Researcher: The target is a stress-response A/B barrel domain-containing protein from Methylomonas.

Target sequence: MLTPDPIAPSGGSVHHVALVWLKQAGDPAARRQYIELSRPLEHLPGVLSYRLGTPLEVRRERASTALDKGYDVAVSATFADPNALEAFLKNPDYQAVAQQQLRPLVDKYKVYEFAE

Starting binder sequence: SQVERDAAEFRRLLRELGFEEGWREVEAEARREGLSDREILEFQAEMGRIMLRNREALMSMKGSSTFAYLFFLSNLPDFIREIRQ

Predicted complex (target, then binder):
Amino acid sequence: MLTPDPIAPSGGSVHHVALVWLKQAGDPAARRQYIELSRPLEHLPGVLSYRLGTPLEVRRERASTALDKGYDVAVSATFADPNALEAFLKNPDYQAVAQQQLRPLVDKYKVYEFAE
Amino acid sequence: SQVERDAAEFRRLLRELGFEEGWREVEAEARREGLSDREILEFQAEMGRIMLRNREALMSMKGSSTFAYLFFLSNLPDFIREIRQ
Repeated sequence: MLTPDPIAPSGGSVHHVALVWLKQAGDPAARRQYIELSRPLEHLPGVLSYRLGTPLEVRRERASTALDKGYDVAVSATFADPNALEAFLKNPDYQAVAQQQLRPLVDKYKVYEFAE
Repeated sequence: SQVERDAAEFRRLLRELGFEEGWREVEAEARREGLSDREILEFQAEMGRIMLRNREALMSMKGSSTFAYLFFLSNLPDFIREIRQ
């Protein structure tokens, strides 16, 4: 009989990835502000994991035109299924944070959602 | 000290934003995690610095205990990890 470890952190099988370009592009204080204001969303119902980061420099032997380091903040969140993601996007607390706190900082988003 | 000044700023901002009820719940969680009075003061100082940097944006959620709870709760695990290094 297999029983998963219920305490261990785990990701879900539905992924929501957002790349965020801020109005103050490249500014460390603006990046920090977006991250700090975004963190409360981690604890909304249905969120299984919620990761925030800024562009990472990794040495490569060859330059790659596929590498886009032009964004300011990356968000990676996971959910159990598409319904959980839909509920998160409709959540009034998500809407308030996104509309009132985050949106004013943002130039544009690019959003990628996929299932495993 | 700077920690005590930042914690004083935390207390001022807590009242200004109306976040007291949400903080009370997260403080209780911090104590259940085993944080001492000094460690809670240090957490307040950290939160005070974050709240000051984001004061204008946080005013949009003034008086929301639900938002305050989520805001403080979201920072607690990283703080605990930091002090246990």

All the structures and rankings we discuss are computer predictions; no assay stands behind them. The starting design is the first template. What happens with the double mutant I50L and R53P, both on the binder's helix 3?

Modeller: It is strongly disfavored by the calculation, so the template stays. There, binder Ile50 packs against target Glu36, while binder Arg53 forms a salt bridge with Glu36 and also lies against target Arg32, despite the like charges. The mutant has no reliable predicted pose, so its new contacts can't be read. Proline carries no charge to replace arginine's, which may be part of the problem, but the two swaps aren't separated here.

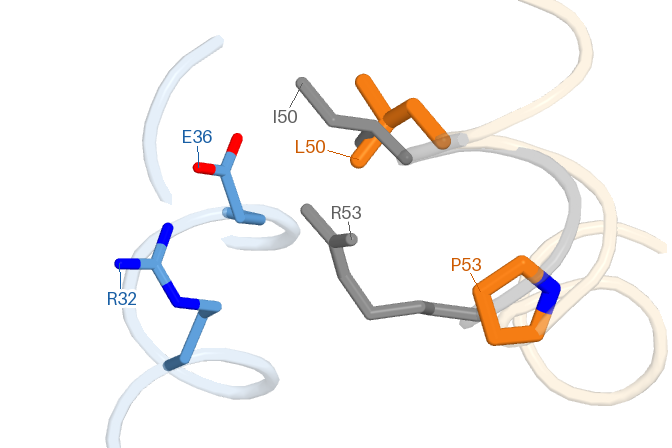
Close-up of R53P and I50L, with the old side chains in gray, the new ones in orange, and target residues Arg32 and Glu36 in blue. The close-ups each come from a single predicted structure, whose polar contacts are dashed; some don't hold up in repeat predictions, and the text doesn't count them.

Researcher: Next, N54K on helix 3 with S74V on helix 4?

Modeller: Predicted affinity is far lower, and the template is kept. Its Asn54 hydrogen-bonds to target Gln33 and Glu36 and packs on Leu37; its Ser74 rests against target Arg39. The mutant's pose is too uncertain to show what replaces these contacts. One possibility is that the longer, charged lysine can't reproduce asparagine's compact set of contacts. The valine may matter too.

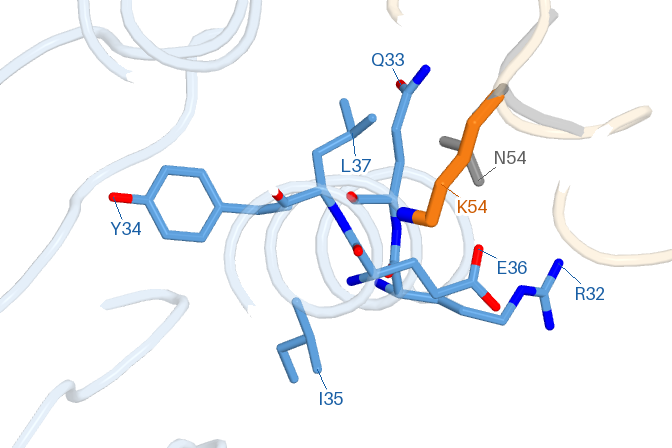
Close-up of N54K, laid onto the earlier design's pose, near target residues Gln33, Glu36 and Leu37.

Researcher: And E42R with S60K, both on helix 3?

Modeller: This mutant scores level with the template, which therefore isn't replaced. Residue 42 makes no steady contact with the target, either as glutamate or as arginine. Ser60 only grazes target Gln100 and Gln101, whereas Lys60 packs on Gln100 and its side chain hydrogen-bonds to that residue's backbone. Elsewhere, binder Leu58 loses its packing on target Leu37. That loss may offset what the lysine gains.

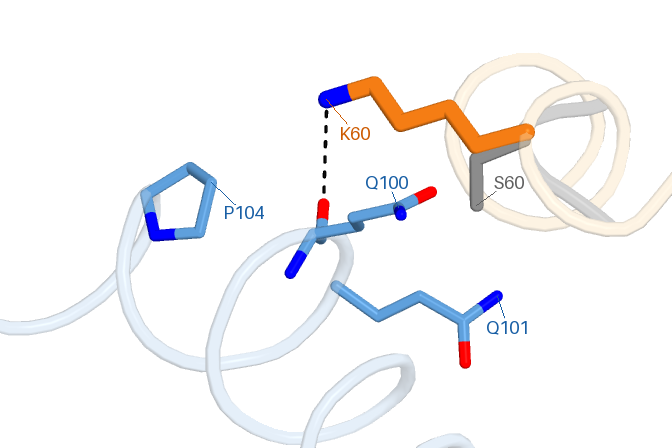
Close-up of S60K beside target residues Gln100, Gln101 and Pro104.

Researcher: What about M61D on helix 3 together with F71R on helix 4?

Modeller: A large predicted loss; the template remains. Met61 packs on target Ala96 and Val97, and Phe71 packs on target Pro40. No dependable pose emerges for the mutant. Both swaps put a charge where the template has a nonpolar side chain against nonpolar residues, a likely mismatch, though the pair doesn't reveal which one costs more.

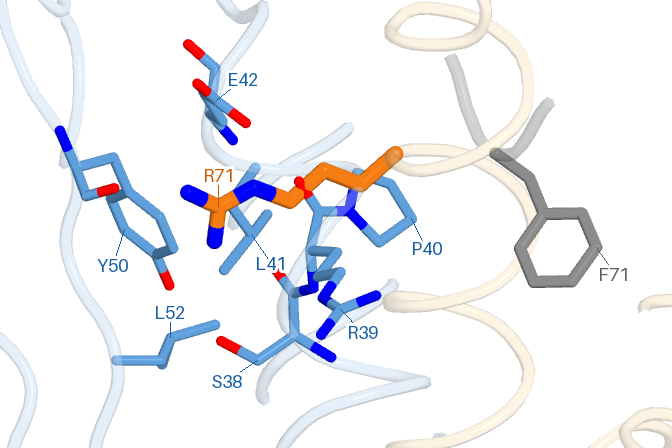
Close-up of F71R, laid onto the earlier design's pose, near target Pro40 and its neighbors.

Researcher: Now A57P on helix 3 with F71L on helix 4?

Modeller: This pair is predicted to improve binding, and the mutant becomes the template. Ala57 packs on target Leu37, and its backbone hydrogen-bonds to Gln101. Pro57 gives up that hydrogen bond but packs on both residues. Leu71 still packs on Pro40, as Phe71 did. Proline's larger nonpolar side chain may help by covering more of the target, but the gain belongs to the pair.

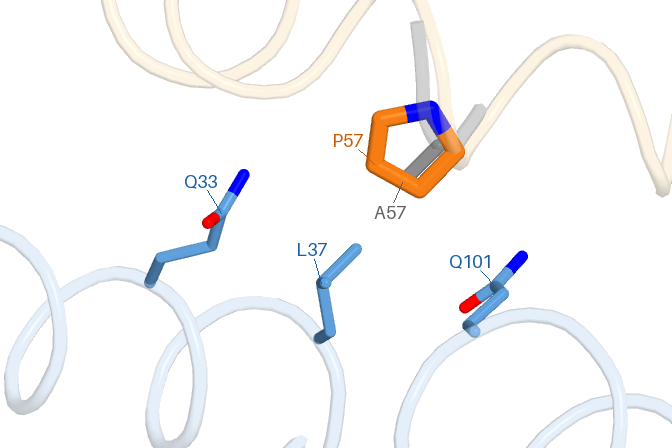
Close-up of A57P with target residues Gln33, Leu37 and Gln101.

Researcher: From that template, how does R53A with M61G do, both on helix 3?

Modeller: It scores far below the template, so nothing is carried forward. Arg53 still has its salt bridge with target Glu36 and its contact with Arg32, and Met61 now packs on Ala96 alone. The mutant yields no trustworthy pose. Alanine removes the charge at 53 and glycine removes the side chain at 61, so both contacts are probably weakened or lost. Their separate costs are unknown.

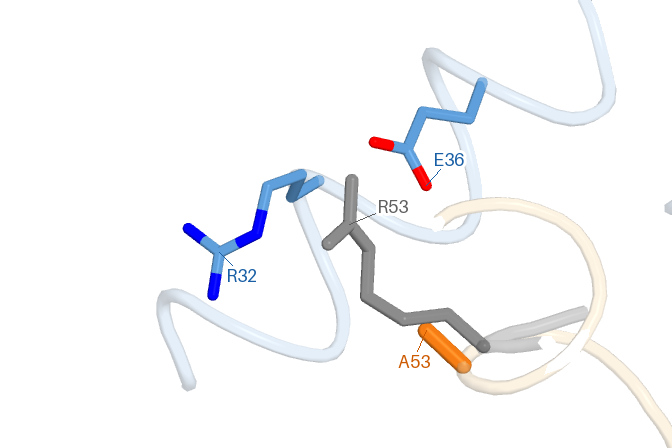
Close-up of R53A near target residues Arg32 and Glu36.

Researcher: Then a single swap, L70Y on helix 4?

Modeller: Predicted affinity is higher, and this mutant is the new template. Leu70 packs on target Pro40 and His43. Tyr70 keeps both contacts and adds Leu44. With only one swap, the gain can be assigned to it, and the larger aromatic side chain likely helps by covering more of this patch.

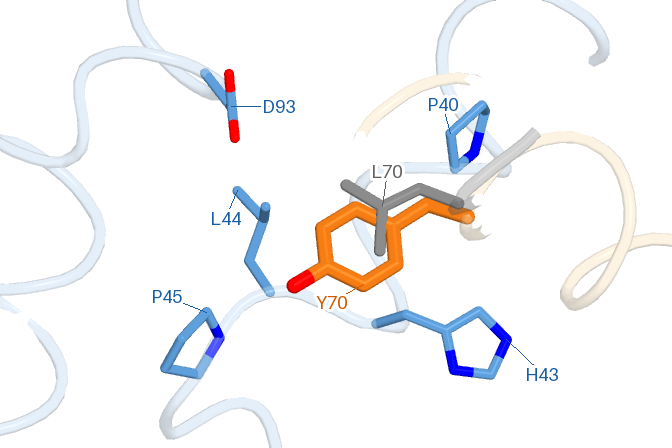
Close-up of L70Y among target residues Pro40, His43 and Leu44.

Researcher: What if P57S on helix 3 is combined with Y70V on helix 4?

Modeller: The combination is heavily disfavored by the calculation, and the template holds. Pro57 packs on target Leu37 and Gln101, while Tyr70 covers Pro40, His43 and Leu44. No confident arrangement is predicted for the mutant. Both replacements are smaller, so lost coverage is a plausible cause, but this result can't divide the blame.

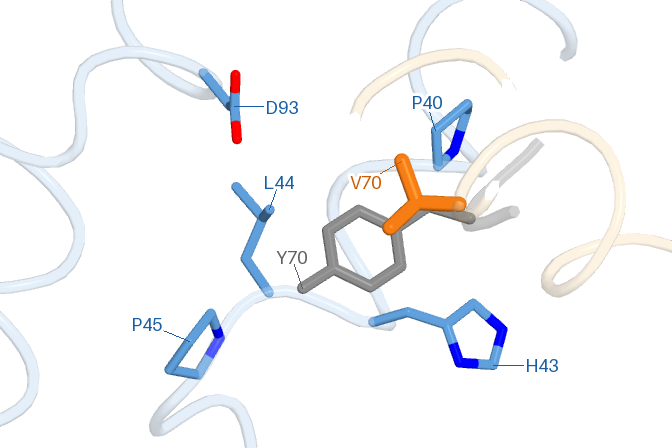
Close-up of Y70V among target residues Pro40, His43 and Leu44.

Researcher: How does S60K fare by itself on this template?

Modeller: It is predicted to impair binding, so serine stays. In this template, Ser60 packs on target Gln100 and hydrogen-bonds to Gln101, a firmer hold than it had in the starting design. Lys60 still packs on Gln100 and its side chain hydrogen-bonds to that residue's backbone, but the link to Gln101 is gone. The small polar serine now seems to have more to lose.

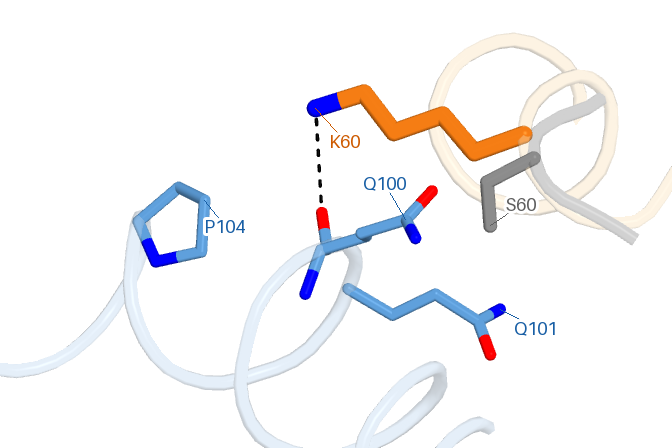
Close-up of S60K on the current template, with target residues Gln100, Gln101 and Pro104.

Researcher: And R53N on helix 3 with N75Y on helix 4?

Modeller: Another large predicted loss, leaving the template unchanged. Arg53's salt bridge with target Glu36 disappears, and Asn53 only brushes Gln33. At position 75, asparagine's hydrogen bond to target Arg39 gives way to tyrosine packing on Arg39, with a side-chain hydrogen bond to the backbone of Glu36. Those new contacts don't rescue the mutant. Losing the charge at 53 is a likely contributor, but N75Y may also hurt.

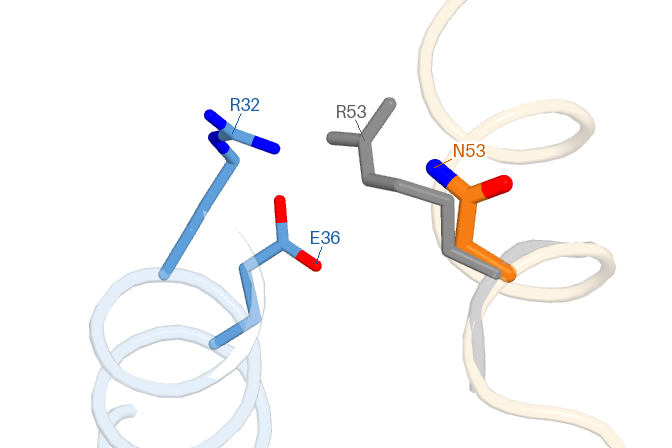
Close-up of R53N near target residues Arg32 and Glu36.

Researcher: Would R53H alone behave differently?

Modeller: It too scores far below the template, which stays in place. His53 keeps a good deal: it packs on target Arg32 and Gln33 and hydrogen-bonds to Glu36. What goes missing is the salt bridge. Since this is a lone swap, the loss does trace to position 53, and it suggests that a hydrogen bond to Glu36 is no substitute for arginine's full positive charge.

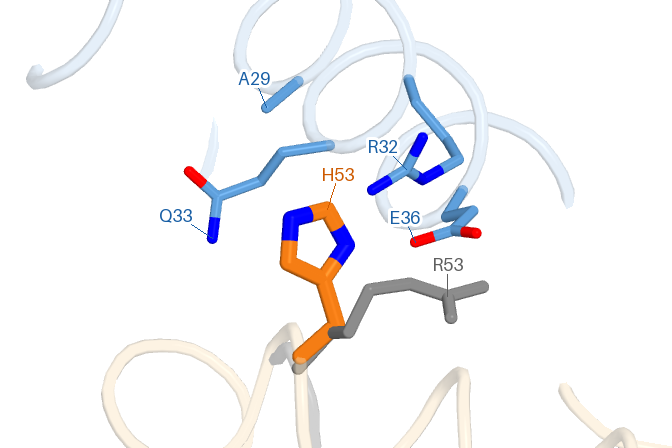
Close-up of R53H with target residues Arg32, Gln33 and Glu36.

Researcher: P57S was paired with another swap earlier. What does it do alone?

Modeller: Alone, it gives a predicted loss, plain but smaller than the pair's, and proline is retained. Ser57 touches the same target residues as Pro57, Leu37 and Gln101, so the contacts don't explain the drop. Serine's greater polarity may suit Leu37 less well. The pair's heavier loss suggests that Y70V was harmful as well.

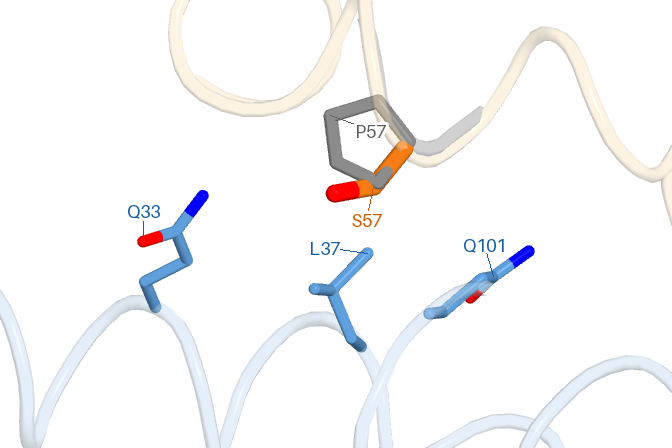
Close-up of P57S with target residues Gln33, Leu37 and Gln101.

Researcher: What about F67M with S74A, both on helix 4?

Modeller: The pair is favored by the calculation and becomes the template. The contacts offer no clear reason. Phe67 packs on target Pro40 and Val97, while Met67 packs on Asp93 instead. Ala74 still packs on Arg39 but lacks the backbone hydrogen bond to His43 that Ser74 had. Met61 also loses its contact with Ala96. Which swap brings the gain is unresolved.

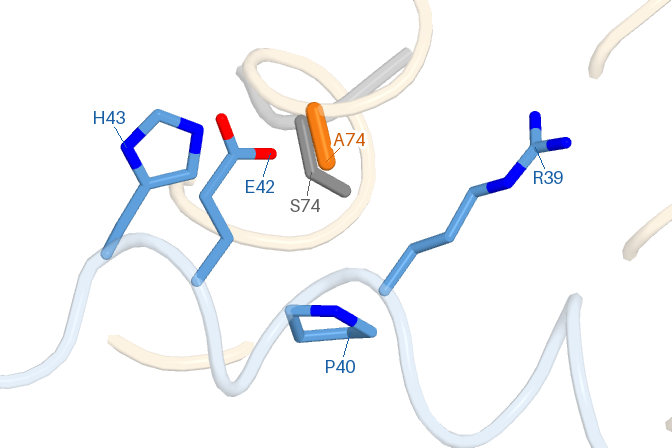
Close-up of S74A near target residues Arg39, Pro40, Glu42 and His43.

Researcher: On this new template, does R53L work?

Modeller: No, predicted affinity falls sharply, and the arginine is kept. Its salt bridge with target Glu36 and its packing on Arg32 vanish, leaving Leu53 with only slight contact with Gln33 and Glu36. An uncharged, nonpolar side chain is probably a poor partner for this charged part of the target.

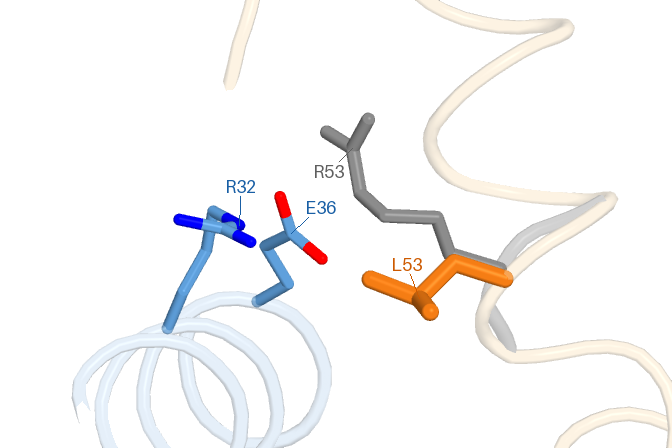
Close-up of R53L near target residues Arg32 and Glu36.

Researcher: Does S60K look any better here?

Modeller: It still scores below the template, so Ser60 remains. The exchange is the same as before: serine's hydrogen bond to target Gln101 is traded for a lysine side-chain hydrogen bond to the backbone of Gln100. Ala74 even regains a backbone hydrogen bond to His43, yet the mutant doesn't recover. The smaller side chain again appears to suit this spot better.

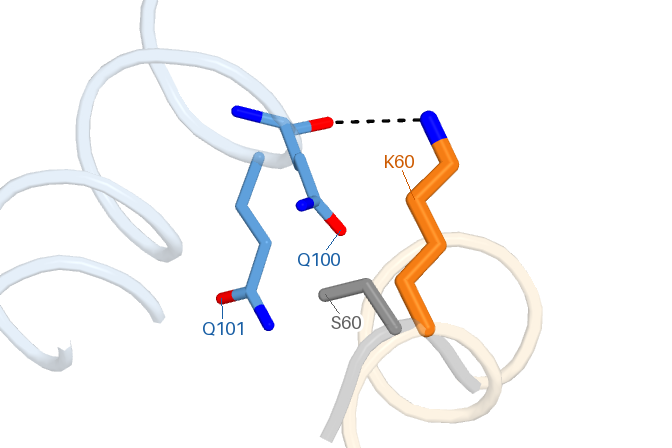
Close-up of S60K on the newer template, with target residues Gln100 and Gln101.

Researcher: And N54Y on helix 3 with L71F on helix 4?

Modeller: Binding is predicted to be much weaker, and the template survives. Tyr54 packs on target Gln33, Glu36 and Leu37, but asparagine's hydrogen bonds to the first two are lost. Nearby, Ile50 loses its contact with Glu36, and Arg53 loses both its salt bridge there and its packing on Arg32. The bulkier tyrosine may disturb these neighbors. Phe71 packs on Pro40 just as Leu71 does, so its share is unclear.

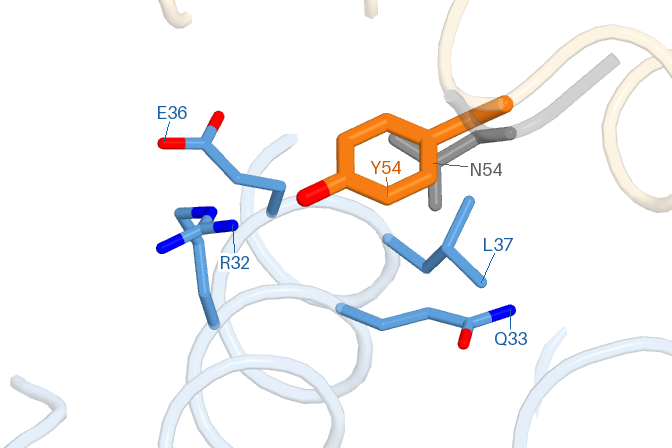
Close-up of N54Y with target residues Arg32, Gln33, Glu36 and Leu37.

Researcher: Which design comes out on top, and what does this target want from a binder?

Modeller: The best is the template carrying A57P, F67M, L70Y, F71L and S74A, with predicted affinity far higher than the starting design's.

Final binder sequence: SQVERDAAEFRRLLRELGFEEGWREVEAEARREGLSDREILEFQAEMGRIMLRNREPLMSMKGSSTMAYYLFLANLPDFIREIRQ

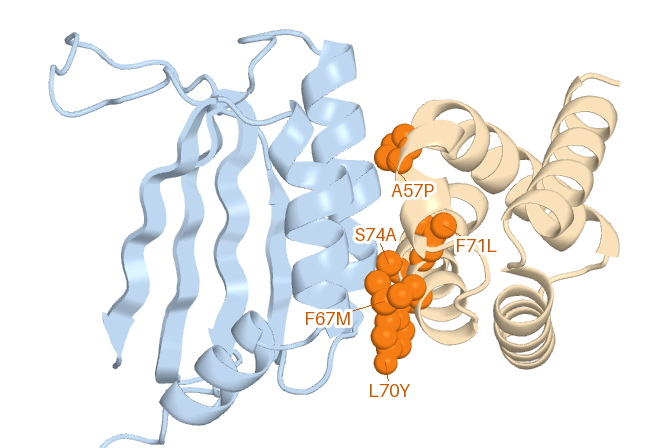
The whole final complex, with the target in pale blue, the binder in pale orange, and the side chains that differ from the start as orange spheres.

The clearest lesson is at position 53. The predictions favor arginine, which pairs with target Glu36; histidine and leucine each fail badly alone, and proline, alanine and asparagine fail in pairs. Next to it, they favor a compact polar asparagine at 54 over lysine or tyrosine, though both were tested only in pairs.

Position 57 favors proline over serine against Leu37 and Gln101. At 60, small polar serine beats lysine once it is hydrogen-bonded to Gln101. On helix 4, a large aromatic tyrosine at 70 suits Pro40, His43 and Leu44, and a nonpolar side chain at 71 suits Pro40, with leucine versus phenylalanine unsettled. Methionine at 67 and alanine at 74 are favored together, for reasons the contacts leave open.

What to avoid, on these predictions, is losing the positive charge facing Glu36, crowding position 54, or shrinking the side chain at 70. Charges at 61 and 71 also look risky, though they were tried only together.